Minibinder design against a Photobacterium DUF5062 domain-containing protein

Target sequence: MKKHKNEAKLLKKALELGFAFAKKQGFNDLDRGVGSTDRVECIYRLLVECKQITPLAVDKEDGVNMKHKLVLWISRLLPENHELLQ

Starting minibinder, 94 residues: SLAERQLAELKRDVQRLIDLAGSITEIAESKDPDKEGNRRRATEYFEELLGLKRSTLEKIDASEVPEEMKSLLRFVVDWLGRQGRKQFERVLAQ

Predicted structure:
């Protein structure tokens, strides 16, 4: 599997932004209600529900592909010269 | 407006659901050796969570809240119910 050099850091930022997005919708501290191993799926599905990302095909919905979708999502939101995209 | 008041009430219900799921999770991750006490407290939280989930879904359906917001609320409520059950089962397995 090919990984972006900063994929783990990008994923962490994506989760932080995803829970901040939930807070803006009125769901404070949603991360408290979600176990650490389920946060990727939670944010993935939240973003699909809010039409921020397109869903994966059903046969491709696994943890690795969900992480990749979130990494791509945050990469599109960051400035092109952001340190994590270098 | 009525829809705005209903939405505010629903968001308070969801906040309580977050707190309940979080409390069960904290018990599941606790190193407290009193396993029987942990099971009793988690059971009480989970029973409240199930009742509140049911009433919240009913209020969502009956509300004048826009359908796009209803969909988001149902997603969050369903997710919290699943998380609460997962963590409750984890406590019972200890």
């Amino acid at each position: 599997m090919k990984k972006h050099k900063n994929e783990a850091k990008l994923l962490k930022k994506a989760l932080e932004l995803g829970f901040a997005f939930a807070k803006k919708q009125g769901f404070n501290d949603l991360d408290r209600g979600v176990g650490s191993t389920d946060r990727v799926e939670c944010i993935y599905r939240l973003l699909v529900e809010c039409k921020q990302i397109t869903p994966l095909a059903v046969d491709k919905e696994d943890g690795v592909n969900m992480k990749h979708k979130l990494v791509l999502w945050i990469s599109r939101l960051l400035p092109e010269n952001h340190e994590l995209l270098q | 407006s009525l829809a705005e008041r209903q939405l505010a009430e629903l968001k308070r219900d969801v906040q309580r659901l977050i707190d309940l799921a979080g409390s069960i999770t904290e018990i599941a991750e606790s190193k407290d050796p009193d396993k029987e006490g942990n099971r009793r407290r988690a059971t009480e939280y989970f029973e409240e969570l199930l009742g509140l989930k049911r009433s919240t879904l009913e209020k969502i359906d009956a509300s004048e809240v826009p359908e796009e917001m209803k969909s988001l609320l149902r997603f969050v409520v369903d997710w919290l119910g699943r998380q609460g059950r997962k963590q409750f089962e984890r406590v019972l397995a200890q």

The site on the target lay between Q25 and C50. Binder helix 1 ran along target G26, F27, N28, L30 and G33, with binder D19 and E26 forming salt bridges to target R32. Binder helix 3 also met F27, and covered a stretch that mixed nonpolar V34, C42 and L46 with charged D38, E41, R45 and E49. All structures and effects on binding described here were predicted by computer, not measured in a laboratory.

Step 1. For this binder, Q to H at position 83 was predicted to be binding-neutral. In helix 3, the glutamine had rested against target V34 and D38 and hydrogen-bonded to D38 and the G35 backbone. Histidine kept only the V34 contact, which suggested that those hydrogen bonds added little net benefit. The starting design was kept.

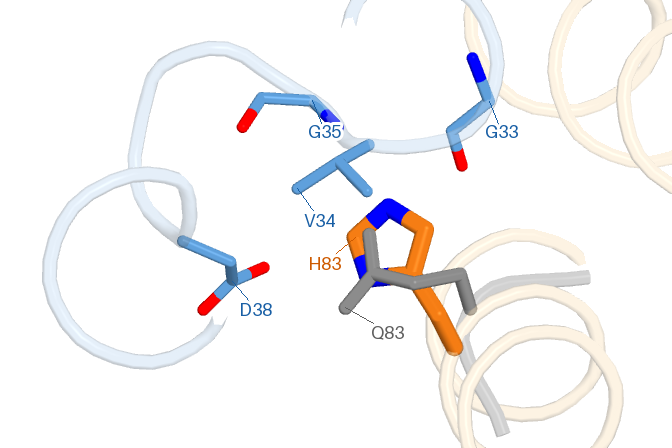
Q to H at binder position 83, with the old side chain in gray, the new one in orange and target G33, V34, G35 and D38 in blue. Here and below, any dashes link polar atoms that lie close in one sampled model; the text counts only contacts that most of the models share.

Step 2. L to E at position 80 was probably a neutral change, according to the prediction. The helix 3 leucine had lain against target G33, whereas glutamate only grazed L30. Several other packing contacts went, and binder I18 gained one with target D29. The contacts did not explain why a charge was tolerated here. L80 stayed.

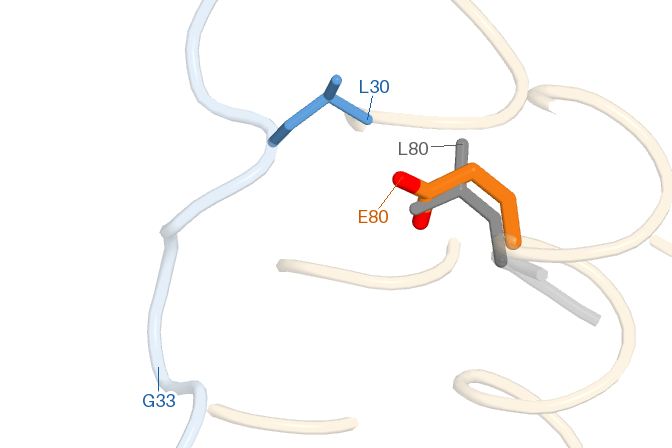
L to E at binder position 80, with target L30 and G33.

Step 3. Q to Y at position 87 likely made the binder tighter than the starting design, as modelled. The helix 3 glutamine had scarcely reached target G35. Tyrosine packed against it and hydrogen-bonded to target D38. Glycine leaves the backbone exposed to a flat ring, and this fit plausibly outweighed the contacts lost by binder I18 and A21. The Y87 variant became the best design so far.

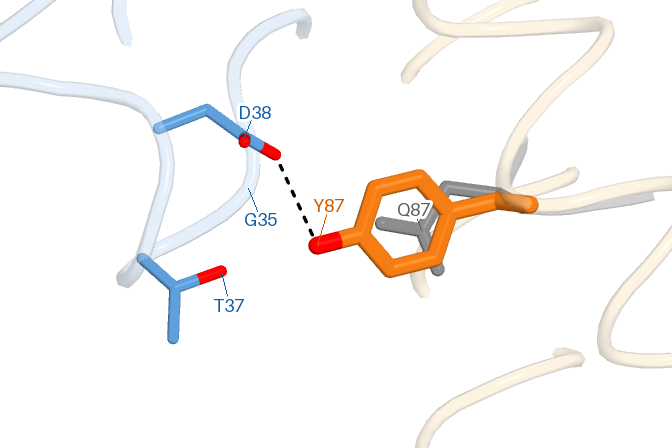
Q to Y at binder position 87, with target G35, T37 and D38.

Step 4. Carrying E to R at position 26, L to Q at position 73 and Y to T at position 87, the binder was predicted to bind far worse than the best design so far. Binder R26 put a positive charge beside target R32 in place of a salt bridge, and binder D19 and S23 also lost their bonds to R32. Q73 still lay against target F27, but T87 had no lasting contact. Repulsion and the missing ring were both plausible causes, though their shares could not be separated. All three mutations were dropped.

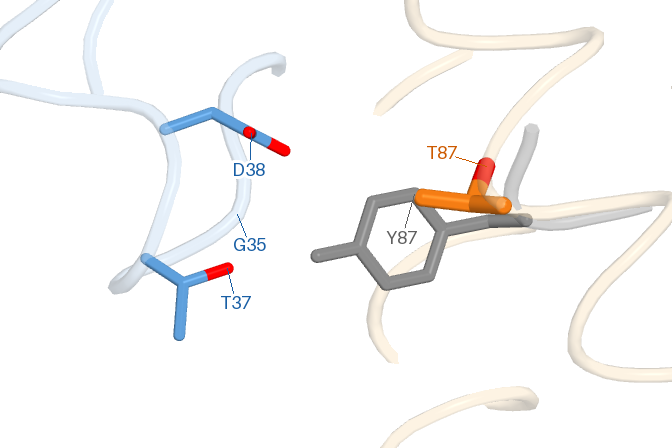
Y to T at binder position 87, with target G35, T37 and D38.

Step 5. With Y to A at position 87, the modelled complex appeared less stable than that of the best design so far. Alanine lost both the packing against target G35 and the hydrogen bond to D38. No other contact changed, which supported a direct contribution from the tyrosine side chain. Y87 stayed.

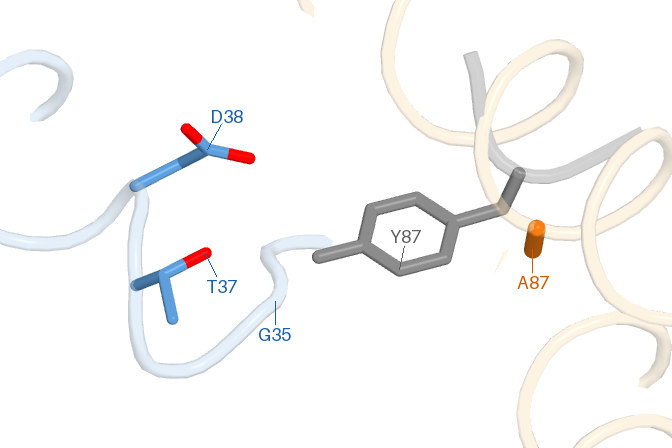
Y to A at binder position 87, with target G35, T37 and D38.

Step 6. After S to G at position 23, E to P at position 26 and Y to R at position 87, predicted affinity was diminished. The first two removed a hydrogen bond and a salt bridge to target R32, and glycine and proline also tend to destabilize helices. Binder R87 bonded to the R32 backbone instead of meeting target G35 and D38. No single mutation could be blamed, and none was kept.

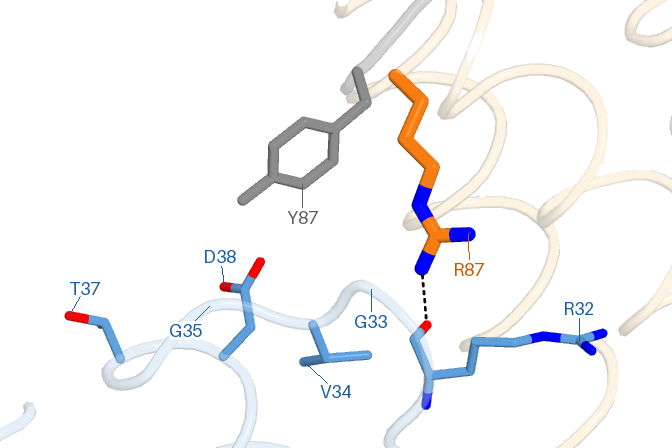
Y to R at binder position 87, with target R32, G33, V34, G35, T37 and D38.

Step 7. For this binder, S to R at position 71 was computed to be binding-neutral. The helix 3 serine had hydrogen-bonded to target E49. Arginine gave that up and sat near the like charge of target K51, perhaps at little cost because a long, flexible side chain can turn toward water. S71 stayed.

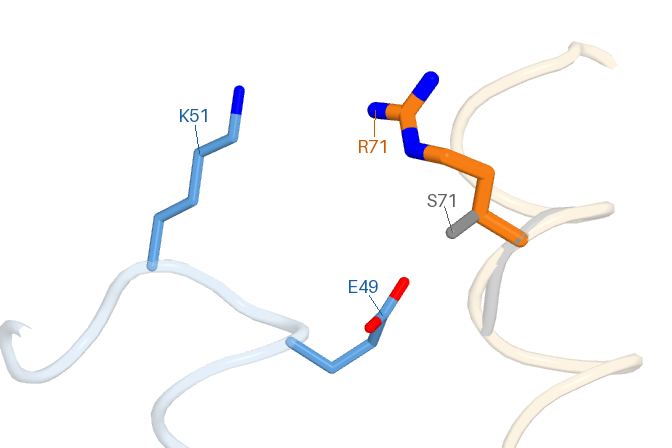
S to R at binder position 71, with target E49 and K51.

Step 8. L to R at position 72 was modelled as probably a neutral change. The helix 3 leucine had touched target Q25, F27 and C50. Arginine lost F27 but still packed against C50 and hydrogen-bonded to Q25, so a polar contact may have made up for a nonpolar one. The mutation was not carried forward.

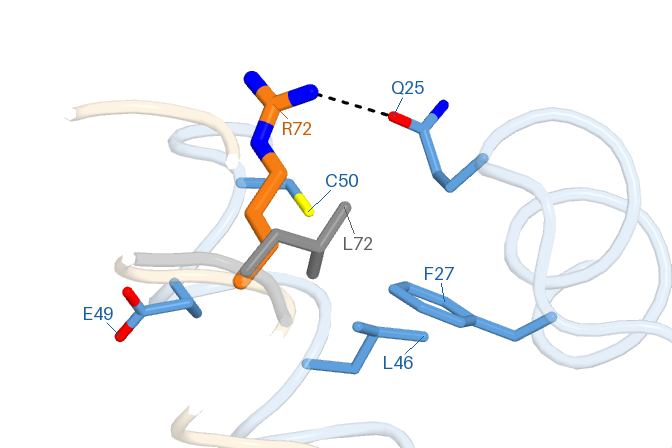
L to R at binder position 72, with target Q25, F27, L46, E49 and C50.

Step 9. G to D at position 22 was expected to make the binder looser than the best design so far. The helix 1 glycine had just brushed target R32 and G33. Aspartate formed a salt bridge to R32, but binder S23 and E26 lost their bonds to it. The new acid seemed to displace the arginine's existing partners more than it added to them. G22 stayed.

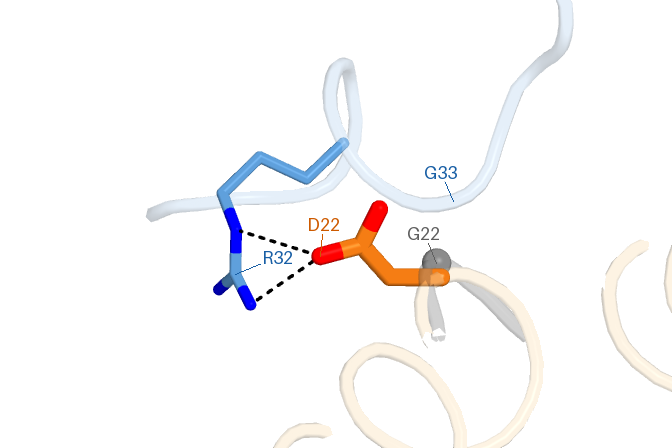
G to D at binder position 22, with target R32 and G33.

Step 10. Carrying A to L at position 21, the binder was predicted to bind far worse. The helix 1 alanine had lightly touched target G33, and leucine made only a glancing contact with V34. Contacts shifted on both helices, with binder S23, L72 and W79 losing target R32, C50 and E41, respectively. The added bulk may have changed how the whole binder sat. A21 stayed.

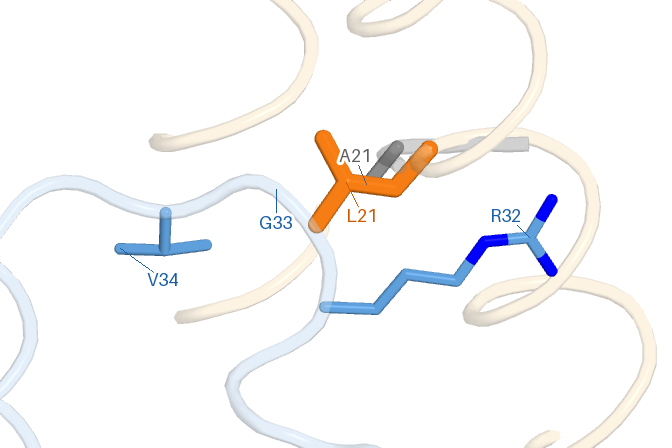
A to L at binder position 21, with target R32, G33 and V34.

Step 11. With V to R at position 76, the modelled complex appeared far less stable. The helix 3 valine had packed against target F27. The arginine variant could not be placed reliably on the target, so its contacts were unknown. A long, charged side chain probably did not suit this nonpolar spot. V76 stayed.

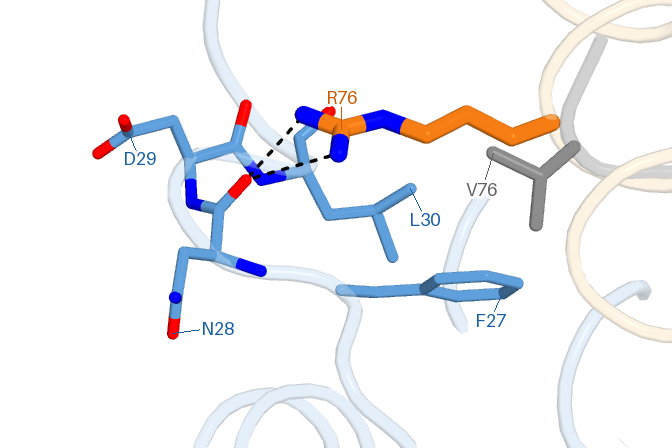
V to R at binder position 76, with target F27, N28, D29 and L30.

Step 12. After Q to S at position 15, predicted affinity was retained. In the best design so far, this helix 1 glutamine only skimmed target N28 and D29. Serine made no consistent contact, but there was apparently little to lose. Q15 stayed.

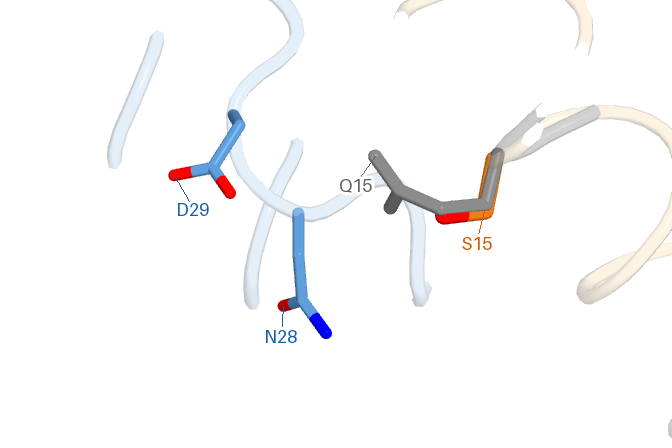
Q to S at binder position 15, with target N28 and D29.

Step 13. For this binder, E to K at position 26, L to E at position 72 and Q to V at position 83 were together predicted to hinder binding severely. No dependable bound arrangement emerged. The original residues had engaged target R32, the Q25, F27 and C50 patch, and V34 and D38, respectively. Binder K26 may have repelled target R32, and binder E72 target E49, but neither effect was isolated. All three were dropped.

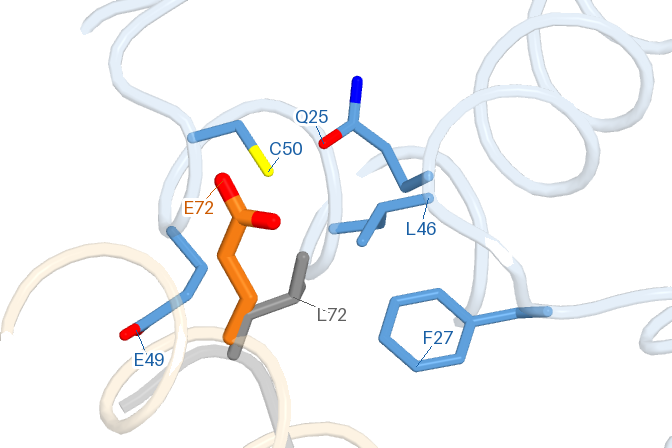
L to E at binder position 72, with target Q25, F27, L46, E49 and C50.

Step 14. K to L at position 11 probably gave a better binder, according to the prediction. The helix 1 lysine had rested on target G26. Leucine kept that contact and added F27, while binder I18 gained target D29. More nonpolar cover for the F27 ring was a likely reason. The L11 variant became the best design so far.

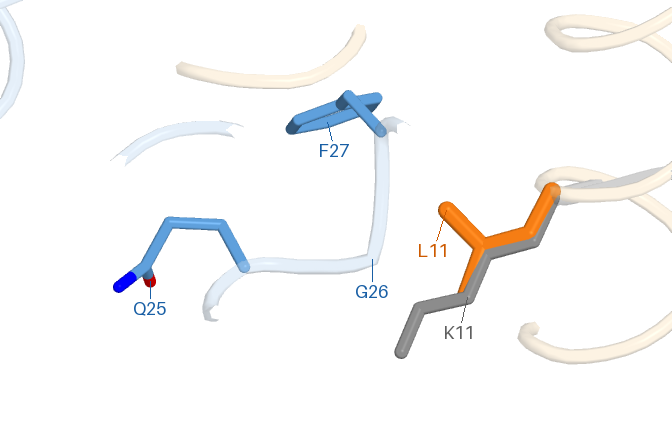
K to L at binder position 11, with target Q25, G26 and F27.

Step 15. T to V at position 25, W to F at position 79 and Q to E at position 83 likely made the binder tighter, as modelled. V25 grazed target G35, where threonine had made no regular contact. F79 kept the tryptophan's packing against target V34, E41 and C42, but not D38. E83 kept the bond to the G35 backbone and gained V34, although it traded a hydrogen bond to D38 for a like-charge approach. Binder Q15 and A21 also settled against target N28 and G33. The contacts did not clearly explain the gain or single out a mutation. All three were carried forward.

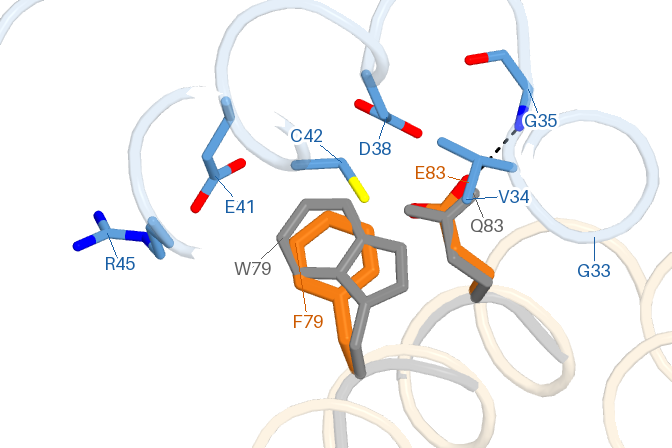
W to F at binder position 79 and Q to E at position 83, with target G33, V34, G35, D38, E41, C42 and R45.

Step 16. Carrying I to M at position 18, the binder was predicted to bind worse than the best design so far. The helix 1 isoleucine had packed against target L30, and methionine reached F27 and D29 as well. However, binder Q15 switched from target N28 to D29, binder D19 approached the like charge of D29, and binder S23 lost target R32. These shifts may have cost more than the extra packing supplied. I18 stayed.

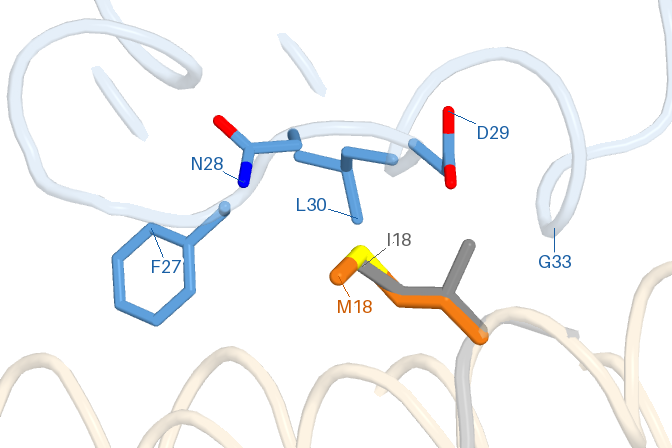
I to M at binder position 18, with target F27, N28, D29, L30 and G33.

The best design overall came from step 15 and carried L11, V25, F79, E83 and Y87. It was predicted to bind far better than the starting design, with a confidently modelled interface.

Final sequence: SLAERQLAELLRDVQRLIDLAGSIVEIAESKDPDKEGNRRRATEYFEELLGLKRSTLEKIDASEVPEEMKSLLRFVVDFLGREGRKYFERVLAQ

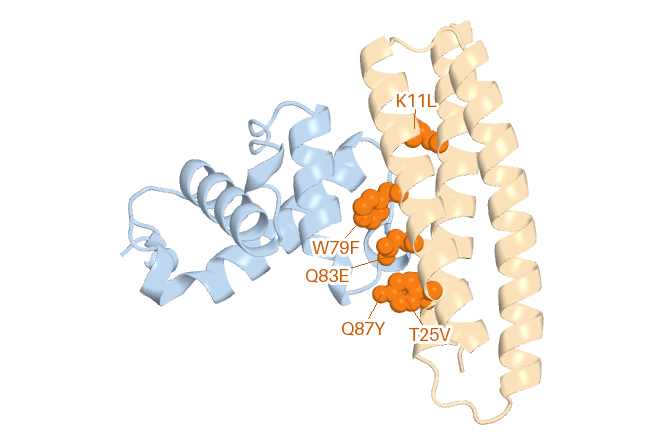
The final complex, with the target in pale blue, the binder in pale orange and the side chains that differ from the start as orange spheres.

The predictions favored nonpolar side chains around target F27, supplied by binder L11, V14, L72, L73 and V76, with I18 against target L30. They favored keeping binder D19, S23 and E26 as acidic and hydrogen-bonding partners for target R32. Along helix 3, aromatic F75 and F79 covered target residues from V34 to E49, and binder R82 and K86 paired with target E41 and D38. Tyrosine was preferred at position 87 against target G35, although its hydrogen bond to D38 was absent from the final model. Binder positions 15, 71, 72, 80 and 83 each tolerated the one mutation tried there alone.

The predictions disfavored a bulky leucine at position 21, arginine at 76, aspartate at 22 and methionine at 18, even though the last two added contacts. A positive charge at position 26, facing target R32, also looked worth avoiding, though it was only tried alongside other mutations.